Biochemist: The target is a Marinobacter protein with a prolyl 4-hydroxylase-type Fe(II)/2-oxoglutarate dioxygenase domain.

Target sequence: MPANVKTRILFRSKRLNLYLVRYPEGHKVGPHLDMTSEGRLYKLNCVLVKPKAGGEFICEKNIFNLFGRVYLFRPDLYQHRVSKIERGNRWLLSFALNTSGNVPLAQ

Starting nanobody: QLQLVESGGGLVQAGGSMRLSCAASRNIIDDQMGWHRQAPGKQRELVAKIDGDWTDYADSVKGRFTISRDNTKNTVYLQMNSLKVEDTAVYYCAAQDLGGQELYWGQGTQVTVSS

Where is the site?

Structural biologist: It spans target strands bearing Ile9, Arg12, Tyr19 and Tyr23, and loops around Lys14 and from His27 to Gly39. Numbering is sequential along each chain, not an antibody scheme. Every structure and outcome here is computed rather than measured.

Biochemist: Round one is D30V/W54F/D56E. Binder Asp30 grazes target Ile9 and Arg12, Trp54 rests against Ser13 and Lys14, and Asp56 hydrogen-bonds to Ser37. Would this bind less well?

Structural biologist: Yes, less well, by prediction. No reliable pose emerges to separate the mutations' effects, and the start remains the working design.

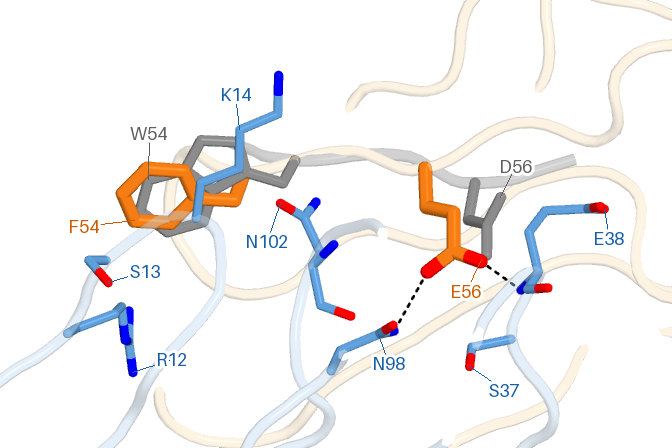
W54F/D56E near target Lys14 and Ser37, with old side chains gray, new ones orange and target residues blue. Each close-up shows one of several predicted models, with close polar atoms joined by dashes; the discussion ignores those that don't recur across predictions.

Biochemist: In CDR3, Gly100's backbone hydrogen-bonds to target His32. Describe how G100T binds.

Structural biologist: Far more weakly, the prediction says, with no trustworthy placement. Threonine may not suit the loop as it currently sits.

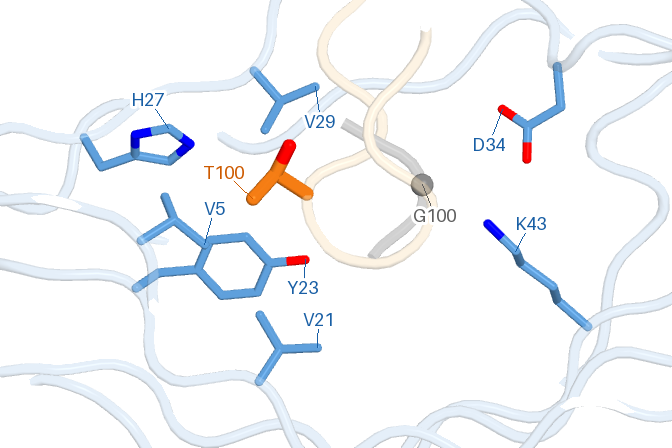
G100T, overlaid on the earlier pose, near target Val5 and His27.

Biochemist: CDR3's Ala95 just brushes target Met35. Does A95F bind more tightly or more loosely?

Structural biologist: More loosely, as modelled. Its contacts are uncertain, but there may be little room for a ring.

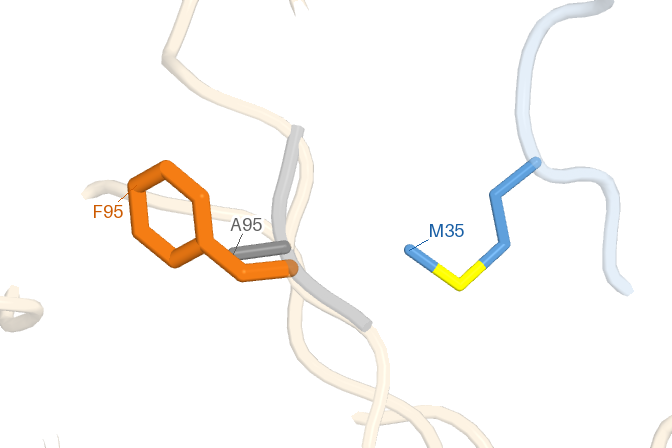
A95F beside target Met35.

Biochemist: Gly99's backbone hydrogen-bonds to target Tyr23, Gln101 touches Val5 and bonds to His27 and His32, and Glu102 bonds to Gly30's backbone. Does G99A/Q101Y/E102Y lose affinity?

Structural biologist: Yes, predicted affinity falls sharply. The pose is unresolved; added bulk could disrupt this hydrogen-bonded stretch of CDR3.

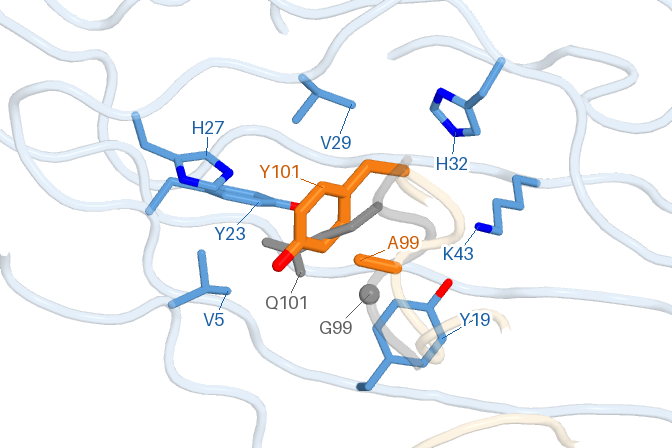
G99A/Q101Y near target Tyr23, His27 and His32.

Biochemist: Would D30V alone, at CDR1's light contact with target Ile9 and Arg12, bind less well?

Structural biologist: Yes, much less well in the prediction, without a dependable pose. So slight a contact hardly explains that, though aspartate's attraction to Arg12 may matter.

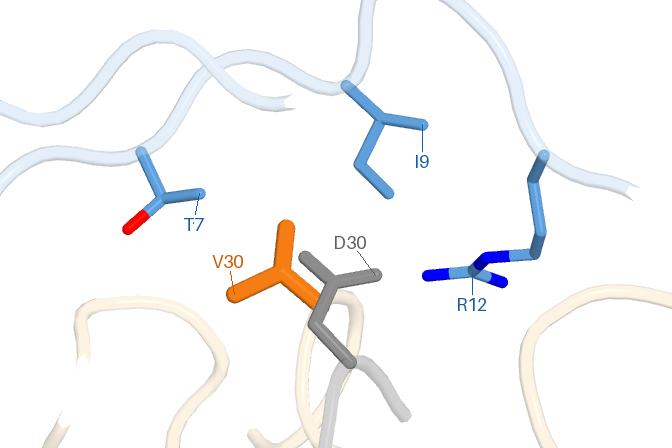
D30V near target Ile9 and Arg12.

Biochemist: Q101R replaces the glutamine contacting target Val5, His27 and His32. How does it compare?

Structural biologist: It is expected to bind more weakly. Its placement is unclear; arginine's length or positive charge may fit poorly.

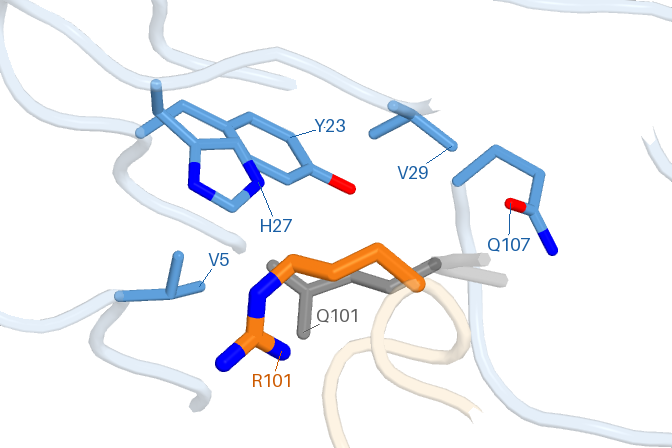
Q101R near target Val5 and His27.

Biochemist: CDR2's Asp51 forms a salt bridge with target Arg12. Is D51I tighter or looser?

Structural biologist: Looser, as computed. Ile51 only skims target Arg12 and Tyr19, although binder Gln32 gains contact with target Met35. Probably too little replaces the salt bridge.

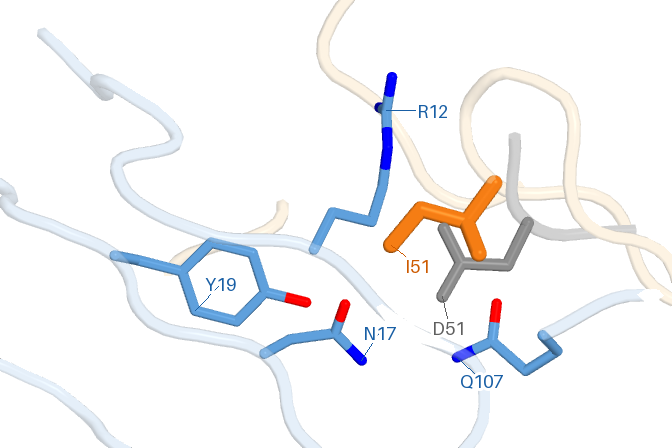
D51I near target Arg12 and Tyr19.

Biochemist: A95I/G100R changes the alanine grazing target Met35 and the glycine bonded to His32. Does it lose affinity?

Structural biologist: Yes, modelled affinity drops. Either larger side chain might crowd CDR3, but no firm structure shows it.

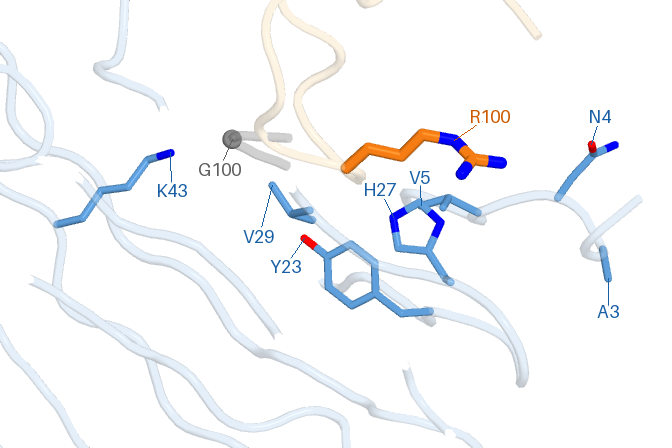
G100R, overlaid on the earlier pose, near target Val5 and His27.

Biochemist: Y57S/G99M/Q101H alters CDR2's Tyr57, which brushes target Ser37, plus the residues bonded to target Tyr23, His27 and His32. Would it bind less well?

Structural biologist: Yes, that is the prediction. With the geometry uncertain, no single mutation can be blamed.

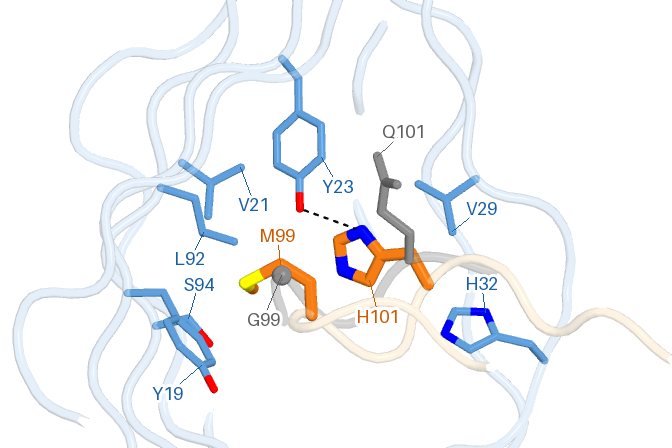
G99M/Q101H near target Tyr23 and His32.

Biochemist: CDR3's Gln96 hydrogen-bonds to target Asp34 and Met35's backbone, Trp54 meets Ser13 and Lys14, and Gly100 bonds to His32. Describe how W54Y/Q96N/G100R binds.

Structural biologist: Predicted binding is far weaker, with no convincing pose. The shorter asparagine might miss its partners, though the other mutations could equally be responsible.

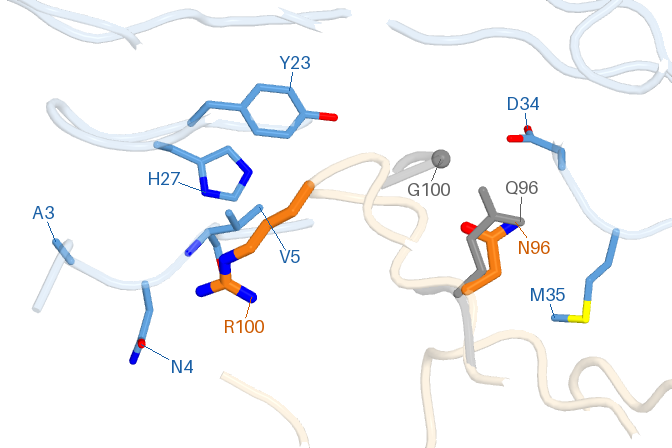
Q96N/G100R, overlaid on the earlier pose, near target His27, Asp34 and Met35.

Biochemist: In CDR2, Lys49 lies against target Met35, and Thr55 grazes target Val103. Is K49W/T55W tighter or looser?

Structural biologist: Much looser, by prediction. The new contacts cannot be trusted, but two tryptophans may simply be too bulky.

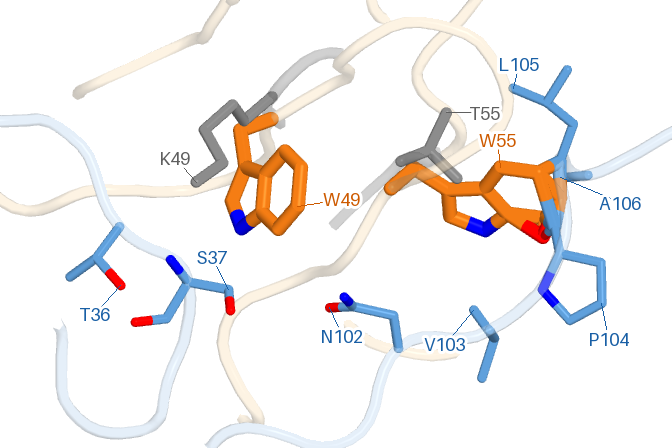
K49W/T55W near target Thr36, Ser37 and Val103.

Biochemist: W54R/G99Y replaces the ring on target Ser13 and Lys14 and the glycine bonded to Tyr23. Is affinity lost?

Structural biologist: Yes, the computed loss is large, and the pose is doubtful. Arginine could repel Lys14, or tyrosine could distort CDR3.

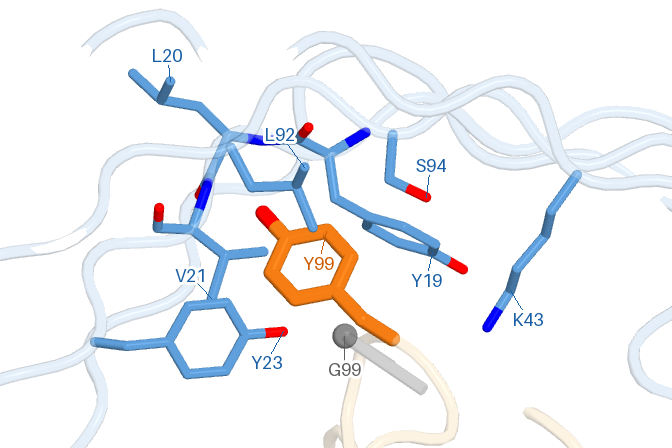
G99Y, overlaid on the earlier pose, near target Val21 and Tyr23.

Biochemist: Trp54 still rests on target Ser13 and Lys14, and CDR3's Leu98 on Ile9, Arg12 and Tyr19. Would W54F/L98I bind less well?

Structural biologist: No, it is predicted to bind better, and becomes the working design. Phe54 keeps both contacts. Ile98 meets target Ile9, Asn17 and Tyr19, its backbone hydrogen-bonding to Tyr19. Binder Asp59 now touches target Glu38, and binder Arg69 no longer lies near the like-charged target Arg12. Isoleucine's shape may suit the strands, but neither mutation is isolated.

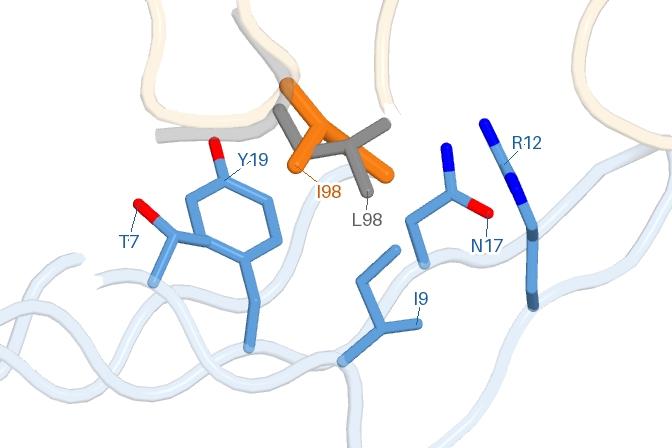
L98I near target Ile9, Asn17 and Tyr19.

Biochemist: In this working design, Gln101 hydrogen-bonds to target His27. How does Q101E compare?

Structural biologist: Modelled binding is weaker, so glutamine stays. Glu101 makes a backbone bond to target His32, but the His27 bond goes. Binder Glu102 also loses its bond to target Gly30, and Asp59 its packing against Glu38. The new charge apparently finds no partner.

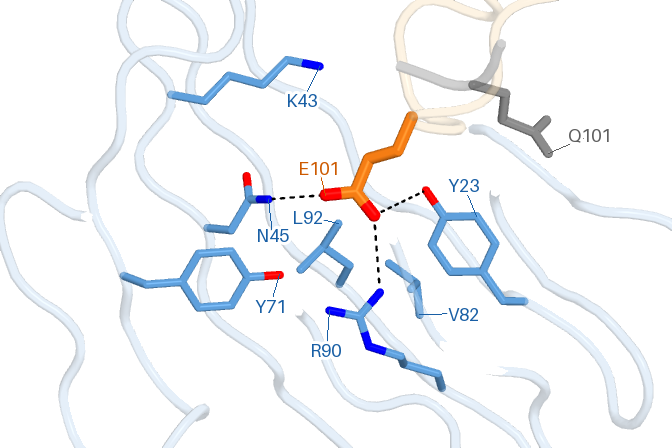
Q101E near target Tyr23 and Lys43.

Biochemist: Asp51 pairs with target Arg12 and hydrogen-bonds to Asn17, Asp56 bonds to Ser37, and Gly100's backbone to His32. Is D51W/D56E/G100T tighter or looser?

Structural biologist: Tighter, as predicted, and all three carry forward. Trp51 bonds to target Ser13's backbone and lies against Lys14. Glu56 contacts target Ser37 and bonds to Glu38's backbone and Asn98, while Thr100 touches target Val5.

Elsewhere, binder Asp30 and Phe54 engage target Arg12, and Lys49 bonds to Thr36's backbone, while binder Leu46 and Asp59 lose contacts. Tryptophan's broad face and glutamate's longer reach may outweigh the lost salt bridge, though individual credit is unclear. G100T alone fared badly, so its companions may accommodate or offset it.

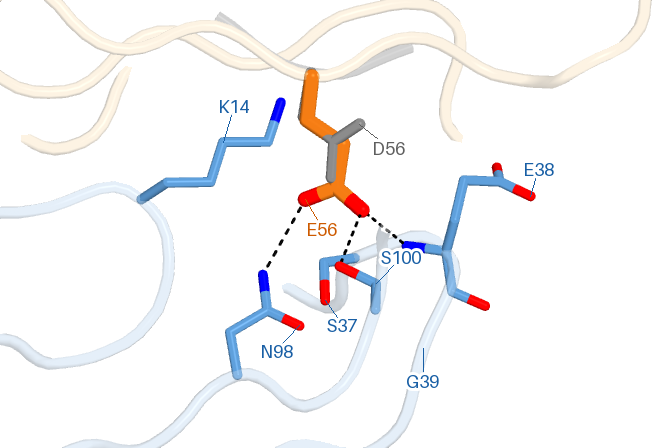
D56E near target Ser37, Glu38 and Asn98.

Biochemist: Gln101 now lies against target His32 and hydrogen-bonds to Lys43. Does Q101E lose affinity in this round?

Structural biologist: No, it gains predicted affinity and joins the working design. Glu101 keeps the packing, hydrogen-bonds to His32 and forms a salt bridge with Lys43, despite target Asp34's nearby negative charge. The preceding mutations probably position it to reach the lysine, which would explain the reversal.

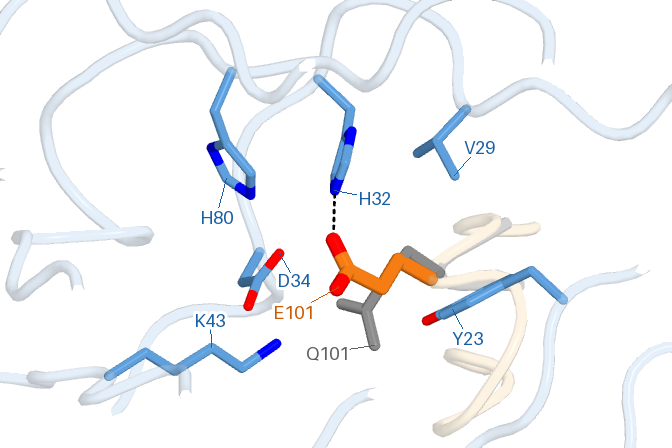
Q101E near target His32, Asp34 and Lys43.

Biochemist: Gly99's backbone still bonds to target Tyr23. Would G99Q bind less well?

Structural biologist: Yes, far less well by computation, with no settled pose. This position probably needs glycine's small size or backbone freedom, consistent with every variant that replaces it.

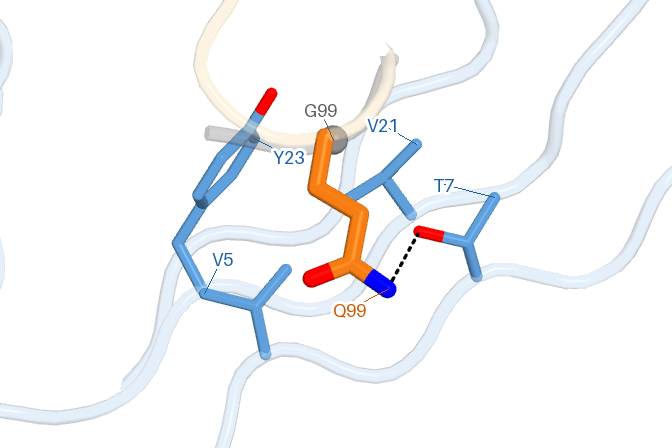
G99Q near target Val21 and Tyr23.

Biochemist: Ile98 sits against target Thr7, Ile9 and Tyr19, while Glu101 engages His32 and Lys43. Describe how I98M/E101H binds.

Structural biologist: Much more weakly, according to the prediction. Its arrangement is uncertain; losing the salt bridge, the branched side chain's fit, or both could be responsible.

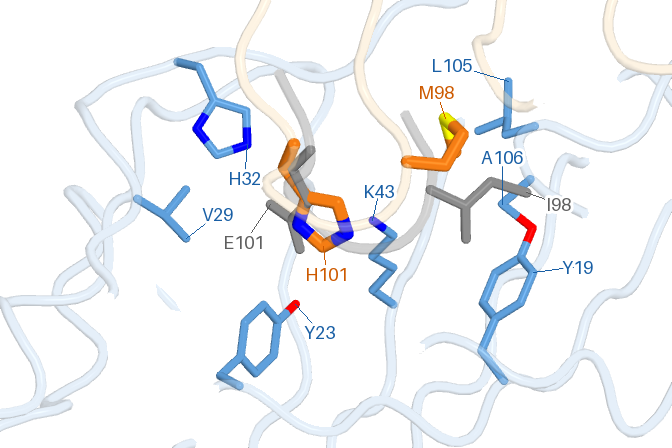
I98M/E101H near target Tyr19, His32 and Lys43.

Biochemist: Which design comes out best?

Structural biologist: The one carrying D51W/W54F/D56E/L98I/G100T/Q101E. It is predicted to bind far better than the start, with a confidently modelled interface.

Final sequence: QLQLVESGGGLVQAGGSMRLSCAASRNIIDDQMGWHRQAPGKQRELVAKIWGDFTEYADSVKGRFTISRDNTKNTVYLQMNSLKVEDTAVYYCAAQDIGTEELYWGQGTQVTVSS

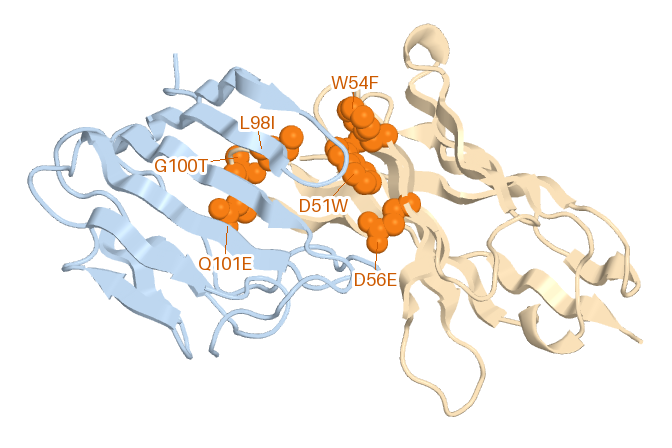
The final complex, with the target pale blue, the binder pale orange and side chains differing from the start as orange spheres.

Biochemist: What does this target want from a binder?

Structural biologist: In CDR3, the predictions favor branched, hydrophobic Ile98 against target Thr7, Ile9 and Tyr19, and Gly99 with its backbone bond to Tyr23. They favor acidic Glu101 when it can reach target Lys43, here alongside Thr100 resting on Val5 and His27.

In CDR2, they favor a combination: aromatics at 51 and 54 over target Arg12, Ser13 and Lys14, and glutamate at 56 reaching Ser37, Glu38's backbone and Asn98. The best design also keeps binder Asp30 beside target Arg12, polar Gln96 bonded to Asp34, and binder His36, Lys49 and Leu103 around target Met35.

They disfavor valine at 30, isoleucine at 51, bulk at 95, any side chain at 99 and arginine at 101. Preferences can depend on the surrounding design, however, so a rejected mutation deserves another look once its neighbours change.